# Mutating a minibinder against an Alteromonas DUF1415 protein

The target was a DUF1415 domain-containing protein from Alteromonas, and the sequence used may represent a single domain of it.

Target sequence: MEQLTIETALAATRFWLQNVVIGENFCPFAKREFERQTIRYVSCDMHSIDQQAEMVLQECAYLENNSAVETTLIIYHPAHREVAQAQHNIYNFDDYLVLAELAQSTKTRAGYDGLFQLATFHPDYCFAGEPAHDASNFTNRSPLPTLHIIREASIDRALKTYKNPEQIPAVNIERARALGTGYFENWLAKAFRASSQ

The site was mostly helical. Hydrophobic target residues I49, F93, L97, V98 and L102 lay among acidic D50, E54, D94, D95 and E101, polar S105 and T106, and basic R109. A loop containing C126 and A128 bordered them.

The starting minibinder had 77 residues and met this surface mainly through strands 4, 5 and 6.

Starting sequence: ERYRVRESFRDDDGDVEIDDGNLQVDYRDGDTPYRLERFYLFEIGGELYIIAVLRAEDDRTHDRAGMRLFTFVLEPD

Computed backbone of the complex, before any changes:
């Protein structure tokens, strides 16, 4: 109970990605990588934010050296007991944002801008400018705190084939609101049940 | 040891700066002033990072819209 297994963390995230993000076409770029089986899923159970951010650098280096892997999802699942003792709790969205900022800054300082960008996902995700209760936030509400490392080249390639890429955020907002918060909550609950057997 | 700011995020509504070892905050979004809520110091790859968390002075609900993050990378002289 206090230790979410690596298998459970990865399985819940894959289930959510398949059924919500891809299933409702919120991220066309993820669909391609999922179908090609080129997504690397890695777990991080370390509770220190510096170690959590350093894993982003490690995975950027991995992607540089492993062109067959298109993208990496880092899935954070430290024990709740350990984060209660730490200065920061990644399950708190504000603390997660500090991690995301640190990871972005270290990625920039390591010279990875132009090669990789980060996408952010969190169970309590809230877009700037959106009320916390708005259904549009669910495009980014993952089962566990997650950082997604995406090759700039992959984004460029995907955008060339997409008709109106500038409309993706507005279309996602409309669709998420039309589906409603209960729809997403049901899928998220299923993700944990499906992975726990 | 003395440190120099190498990078900071700024916009046209004001500054968050380090002056003589102290964070200086004169930042606003439109007419809304922000205050320093807290800051963090991290060392990664031999570099020192400060992340300042600012909160809109009128933000009573801790909305993300009332939050701003600024990063400073410091290096020894």
């Amino acid at each position: 109970m206090e230790q979410l297994t690596i298998e459970t963390a990865l399985a819940a995230t894959r289930f959510w990605l398949q059924n919500v993000v891809i299933g409702e076409n919120f991220c066309p770029f993820a669909k391609r990588e999922f179908e090609r089986q080129t997504i690397r899923y890695v777990s991080c159970d370390m509770h220190s934010i510096d170690q959590q951010a350093e894993m982003v650098l490690q995975e950027c280096a991995y992607l540089e050296n492993n062109s067959a892997v298109e993208t990496t999802l880092i899935i954070y699942h430290p024990a709740h007991r350990e984060v209660a003792q730490a200065q920061h709790n990644i399950y708190n969205f504000d603390d997660y944002l500090v991690l995301a900022e640190l990871a972005q800054s270290t990625k920039t300082r390591a010279g990875y801008d132009g090669l990789f960008q980060l996408a952010t996902f969190h169970p309590d995700y809230c877009f700037a400018g959106e009320p916390a209760h708005d259904a549009s936030n669910f495009t980014n509400r993952s089962p566990l705190p997650t950082l997604h490392i995406i090759r700039e080249a992959s984004i460029d390639r995907a955008l060339k084939t997409y008709k109106n890429p500038e409309q993706i955020p507005a279309v996602n907002i409309e669709r998420a609101r039309a589906l409603g918060t209960g729809y997403f909550e049901n899928w998220l609950a299923k993700a944990f049940r499906a992975s726990s057997q | 040891e003395r440190y120099r700011v190498r990078e900071s995020f700024r916009d046209d509504d004001g500054d968050v700066e380090i002056d003589d070892g102290n964070l200086q905050v004169d930042y606003r979004d439109g007419d809304t002033p922000y205050r320093l809520e807290r800051f963090y110091l991290f060392e990664i790859g031999g570099e020192l990072y400060i992340i300042a968390v600012l909160r809109a002075e009128d933000d009573r609900t801790h909305d993300r819209a009332g939050m701003r993050l600024f990063t400073f990378v410091l290096e020894p002289d």

All structures and binding outcomes here were computed, not measured. Each variant was compared with the working design, the best sequence up to that point. Mutations always refer to the binder.

## 1. Y40F

Binder Y40, on strand 4, rested against target V98. Y40F removed its hydroxyl group.

Predicted affinity was essentially unchanged, and the mutation was not kept. The phenylalanine still met V98 and also reached target Q87, while binder R64 gained a hydrogen bond to target Y125. The hydroxyl appeared dispensable.

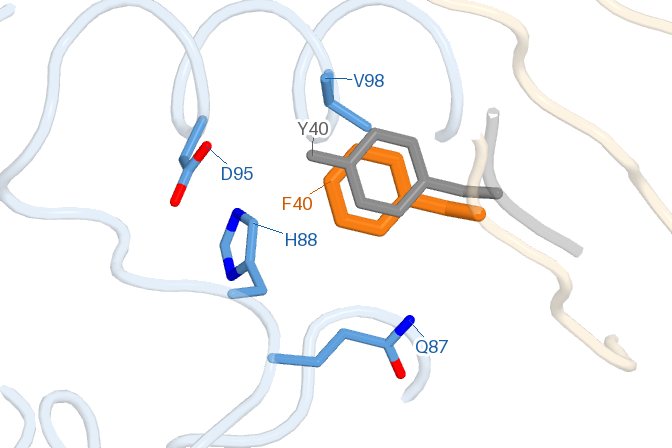
Y40F near target Q87, H88, D95 and V98, with the old side chain in gray, the new one in orange and target residues in blue. Each close-up shows one of several predicted models, with close polar atoms joined by dashes; the text counts only contacts that most of the models share.

## 2. E7D and L69E

E7D shortened a loop residue that formed a salt bridge with target R109. L69E put an acid on strand 6, where leucine had packed against target L97 and E101.

Predicted affinity fell sharply, and the pair was discarded. No reliable binding pose emerged, so new contacts could not be assigned. A carboxylate beside hydrophobic L97 and acidic E101 was a plausible cause, although E7D may have contributed.

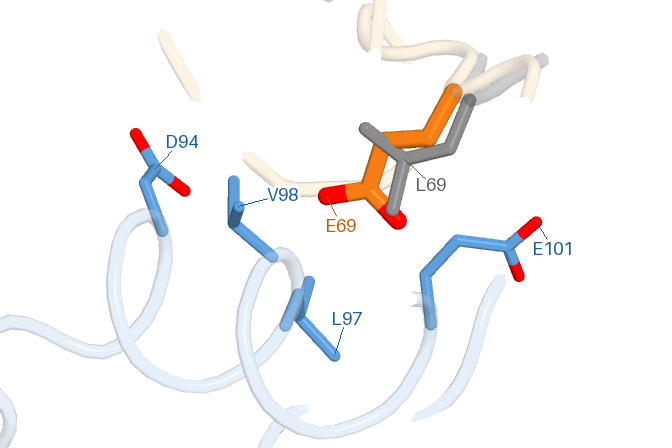
L69E with target D94, L97, V98 and E101.

## 3. L69I

L69I exchanged the leucine lying against target L97 and E101 for its beta-branched isomer.

The variant performed about as well as the working design in silico, and leucine stayed. Isoleucine touched the same residues, suggesting that the exact shape of this nonpolar side chain could vary.

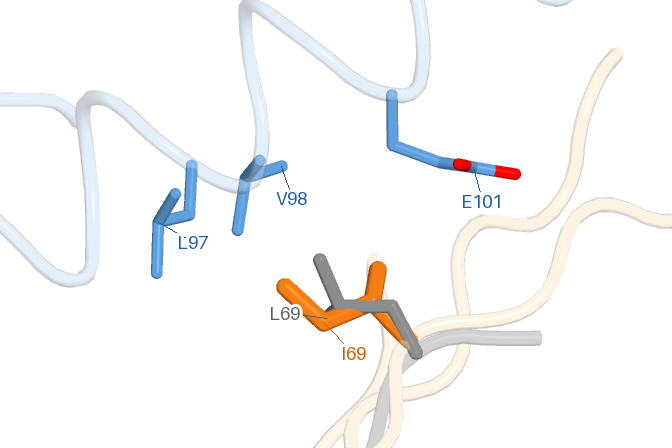
L69I beside target L97, V98 and E101.

## 4. F70G

Binder F70, on strand 6, only grazed target E101. F70G removed its side chain.

This mutation was expected to reduce affinity and was dropped. Glycine made no lasting target contact, and binder Y49 lost its packing against target R109. The effect was probably indirect: glycine favors strands poorly, and the ring may have supported the binder's own fold.

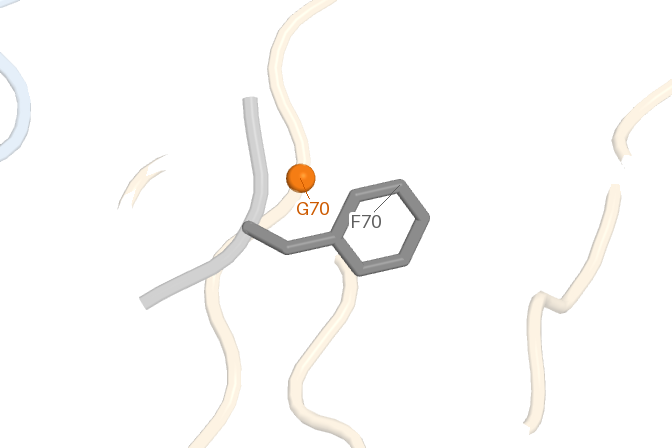
F70G, with no target residue close enough to be drawn.

## 5. V73I

V73I added a carbon to a strand 6 valine that leaned on target R109.

Predicted affinity held level, so valine remained. Isoleucine also packed on R109. Elsewhere, binder Y40 reached target Q87 and binder R64 lost target F93. The extra bulk seemed to fit without adding anything useful.

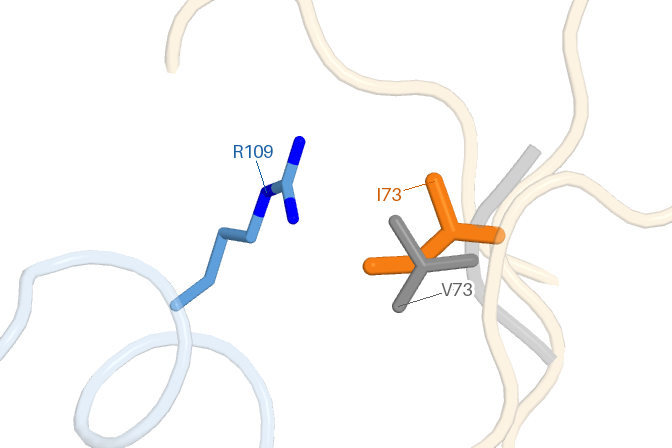
V73I next to target R109.

## 6. L69T

L69T placed a small, polar side chain where leucine contacted target L97 and E101.

The variant underperformed in silico and was set aside. Threonine lost L97 and only brushed E101. Since isoleucine had been tolerated, beta-branching was an unlikely culprit; the hydroxyl or the smaller nonpolar surface was more plausible.

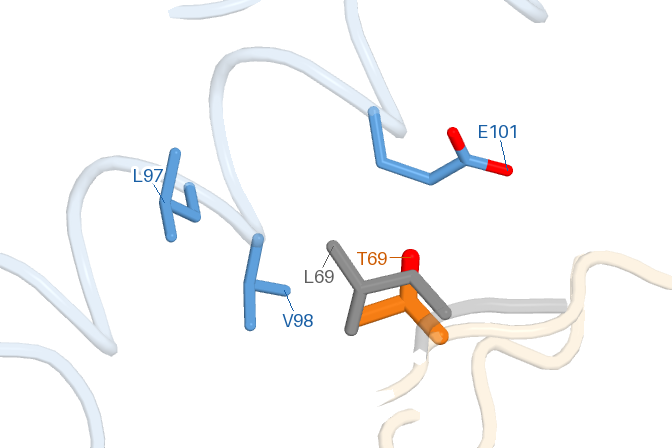
L69T near target L97, V98 and E101.

## 7. Y40L and R64T

Y40L replaced the aromatic ring on target V98. R64T shortened a loop arginine that packed against target F93, L97 and A128 and hydrogen-bonded to the backbone of C126.

Predicted affinity fell, and neither mutation was retained. Leucine still touched V98. Threonine preserved the F93, L97 and C126 interactions but did not reach A128. Arginine's length or charge may have mattered, though the loss of the ring at position 40 could not be ruled out.

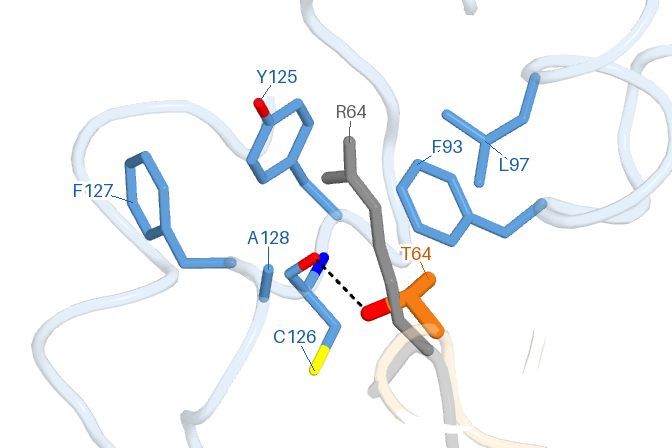
R64T among target F93, L97, Y125, C126, F127 and A128.

## 8. I44V

Binder I44, on strand 4, sat against target D50, E54, L102 and T106. I44V trimmed it by one carbon.

The mutation was expected to enhance affinity, and this variant became the working design. Valine kept those partners and added target A53. The backbone of binder G45 gained a hydrogen bond to target E54, and binder R64 gained one to target Y125. The smaller side chain probably let the end of the strand settle closer to the helix.

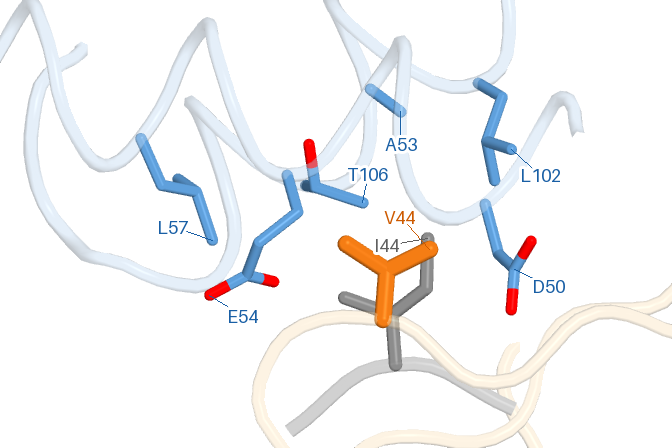
I44V surrounded by target D50, A53, E54, L57, L102 and T106.

## 9. R6Y and R55K

R6Y removed a positive loop charge lying near the similarly charged target R109. R55K altered the strand 5 residue that formed a salt bridge with target D94.

Together they underperformed in silico and were not carried forward. Tyrosine found no stable partner, lysine scarcely reached D94, and binder R64 lost its bond to target Y125. Losing the salt bridge may have outweighed any relief of repulsion, but the mutations were not tested separately.

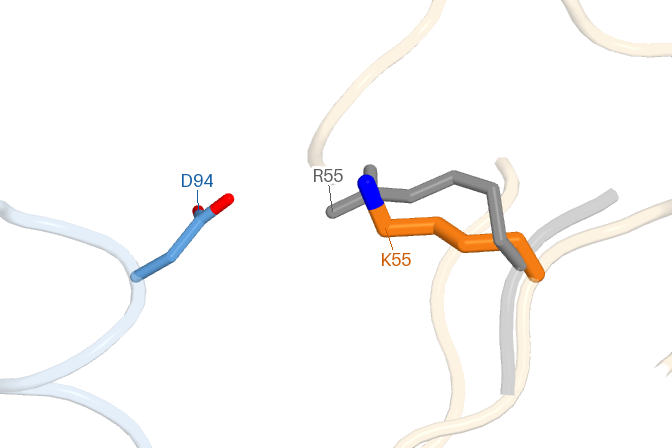
R55K opposite target D94.

## 10. F39V and F42Y

Both mutations lay on strand 4. F39V changed a residue with no persistent target contact, while F42Y added a hydroxyl to a ring nestled against target I49, V98 and L102.

Predicted affinity hardly moved, and the working design stood. Valine likewise made no steady contact, and tyrosine retained I49 and L102 but not V98. Either ring seemed able to cover the main part of this hydrophobic patch.

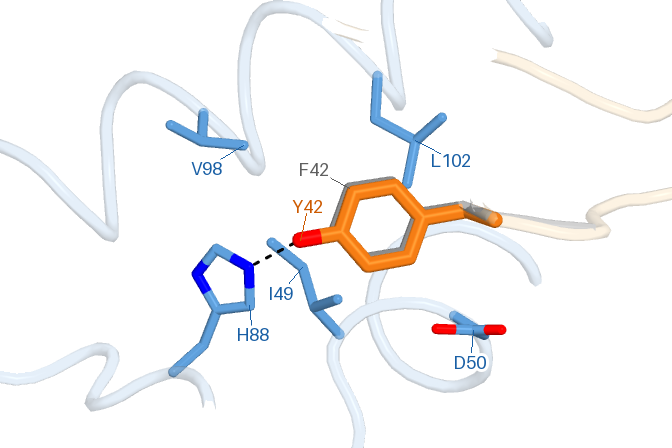
F42Y with target I49, D50, H88, V98 and L102.

## 11. L69V and T71S

L69V shortened the leucine, which in the working design touched target L97, V98 and E101. T71S removed a methyl group from a nearby strand 6 residue that hydrogen-bonded to target E101 and S105.

Predicted affinity rose, and both mutations joined I44V in the working design. Valine touched only E101. Serine kept its hydrogen bonds, packed against E101 and added a bond to it through the binder backbone. Binder R64 now packed on target C126, but lost F93 and its hydrogen bonds to Y125 and C126.

Smaller side chains may have let strand 6 approach E101 more closely, although neither mutation could be credited alone. Valine resembles threonine in size and also lost L97, which made polarity the likelier problem with L69T.

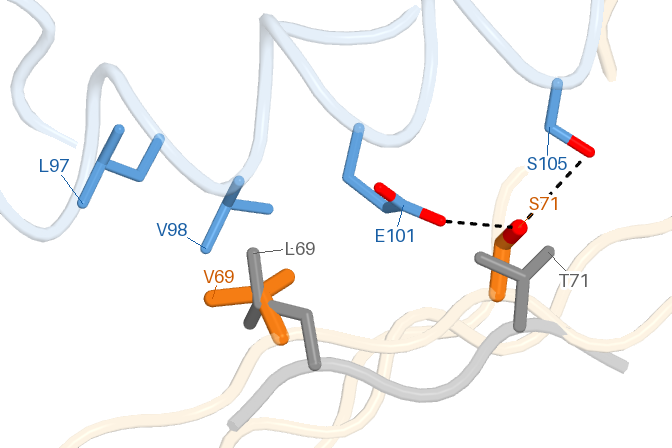
L69V and T71S facing target L97, V98, E101 and S105.

## 12. Y40H

Y40H put a smaller, more polar ring in place of the tyrosine on target V98.

The variant matched the working design in silico and was not adopted. Histidine maintained the V98 contact, suggesting that several kinds of ring could serve here.

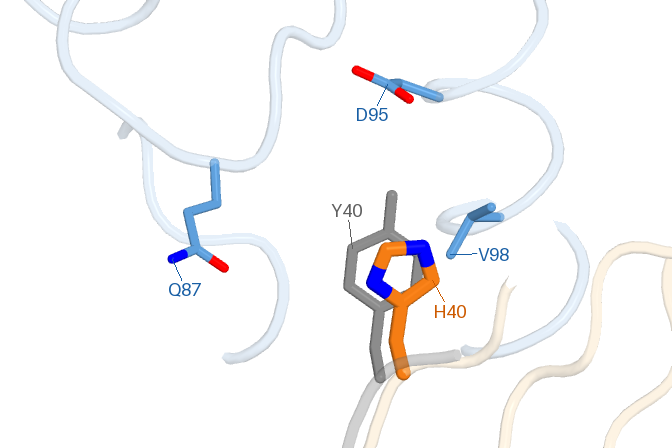
Y40H near target Q87, D95 and V98.

## 13. Y40H and A65E

Y40H again replaced the tyrosine on target V98. It was paired with A65E, at a loop alanine that lightly touched target A128.

There was no clear change in predicted affinity, and both were left out. Histidine stayed on V98, while glutamate packed against target G129 and hydrogen-bonded to its backbone. At this edge of the site, the new bond may merely have replaced bonds to water.

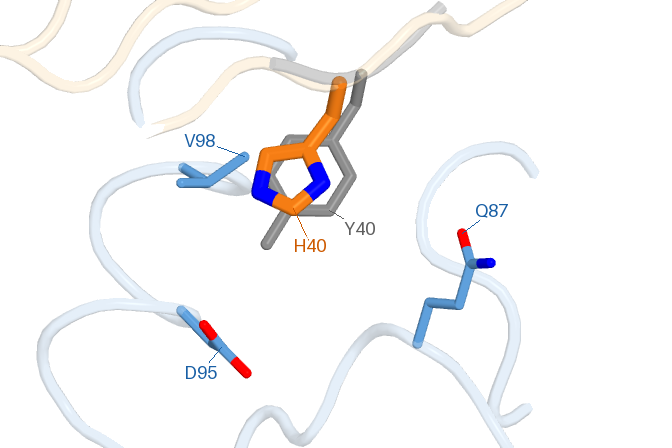
Y40H, from the paired variant, beside target Q87, D95 and V98.

## 14. R64P and F70S

R64P replaced the loop arginine lying across target L97, C126 and A128. F70S removed the ring from a residue in marginal contact with target E101.

The pair was expected to reduce affinity severely and was discarded. Proline touched F93 and C126 but neither L97 nor A128, and serine remained barely in contact with E101. Proline may have distorted the loop, and serine, like glycine earlier, may have weakened the fold. Their shares of the loss could not be separated.

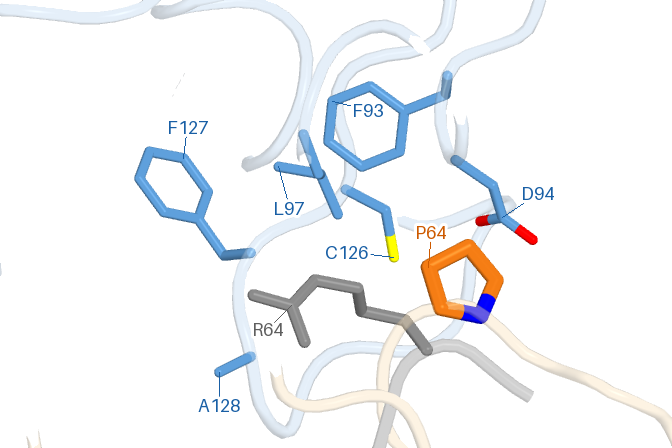
R64P with target F93, D94, L97, C126, F127 and A128.

## 15. E43T and S71Q

E43T changed a strand 4 residue that skimmed target D50. S71Q lengthened the serine that packed on target E101 and hydrogen-bonded to E101 and S105.

This variant underperformed by a wide margin in silico, leaving the working design unchanged. Threonine still skimmed D50. Glutamine bonded to S105 and the backbone of E101, but the binder's own backbone bond and the packing on E101 disappeared. Binder Y49 also lost target S105, T106 and R109.

New contacts from binder E7 to target R109, F9 to S105 and R64 to the C126 backbone did not compensate. The longer glutamine may have wedged the sheet away from the helix, though E43T could have played a part.

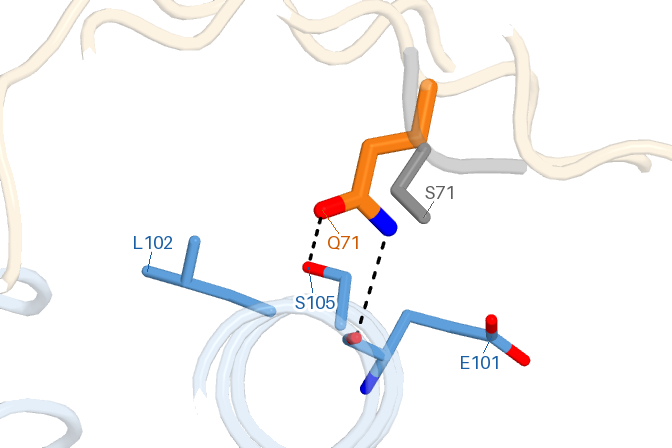
S71Q against target E101, L102 and S105.

## The final design

The best design overall came from variant 11 and carried I44V, L69V and T71S, each of which removed a single carbon. It greatly outperformed the starting sequence in silico, and its interface was predicted with confidence.

Final sequence: ERYRVRESFRDDDGDVEIDDGNLQVDYRDGDTPYRLERFYLFEVGGELYIIAVLRAEDDRTHDRAGMRVFSFVLEPD

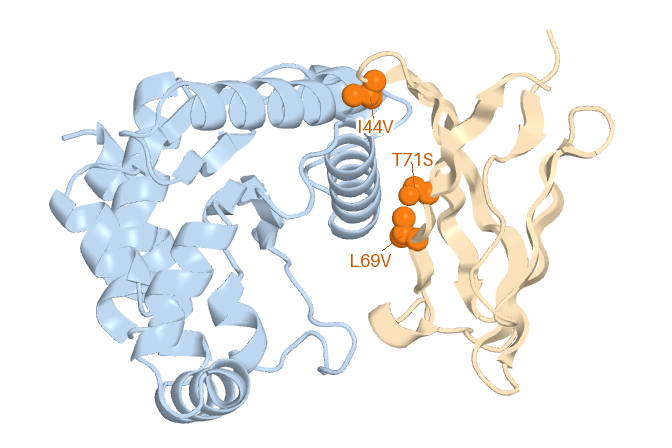
The final complex, with the target in pale blue, the binder in pale orange and side chains that differ from the start as orange spheres.

## What the predictions favored at this site

The predictions favored a binder sheet lying close to the target helices. Binder F42, V44, Y49 and I51 gathered around target L102, while M67 covered target L97. Valine was preferred to isoleucine at binder position 44. Facing target E101 and S105, the favored combination was a small nonpolar residue at 69 and serine at 71. Phenylalanine or histidine could replace binder Y40, isoleucine could replace V73, and tyrosine appeared acceptable at 42.

Complementary charges surrounded this center: binder R38 paired with target D95, R55 with D94, and E47 with R109. Binder R64 reached the target loop at C126 and A128. Of these contacts and the hydrophobic ones, those of R38, E47, Y49, I51 and M67 were never tested by mutating the residue itself.

The predictions argued against threonine at 69 and against glycine at 70, despite that position's slight contact with the target. With less certainty, because they came in pairs, they also disfavored an acid at 69, serine at 70, a long side chain at 71, and replacing arginine at 55 or 64. Added contacts alone did not reliably raise predicted affinity; the gains came with smaller side chains and new backbone hydrogen bonds to target E54 and E101.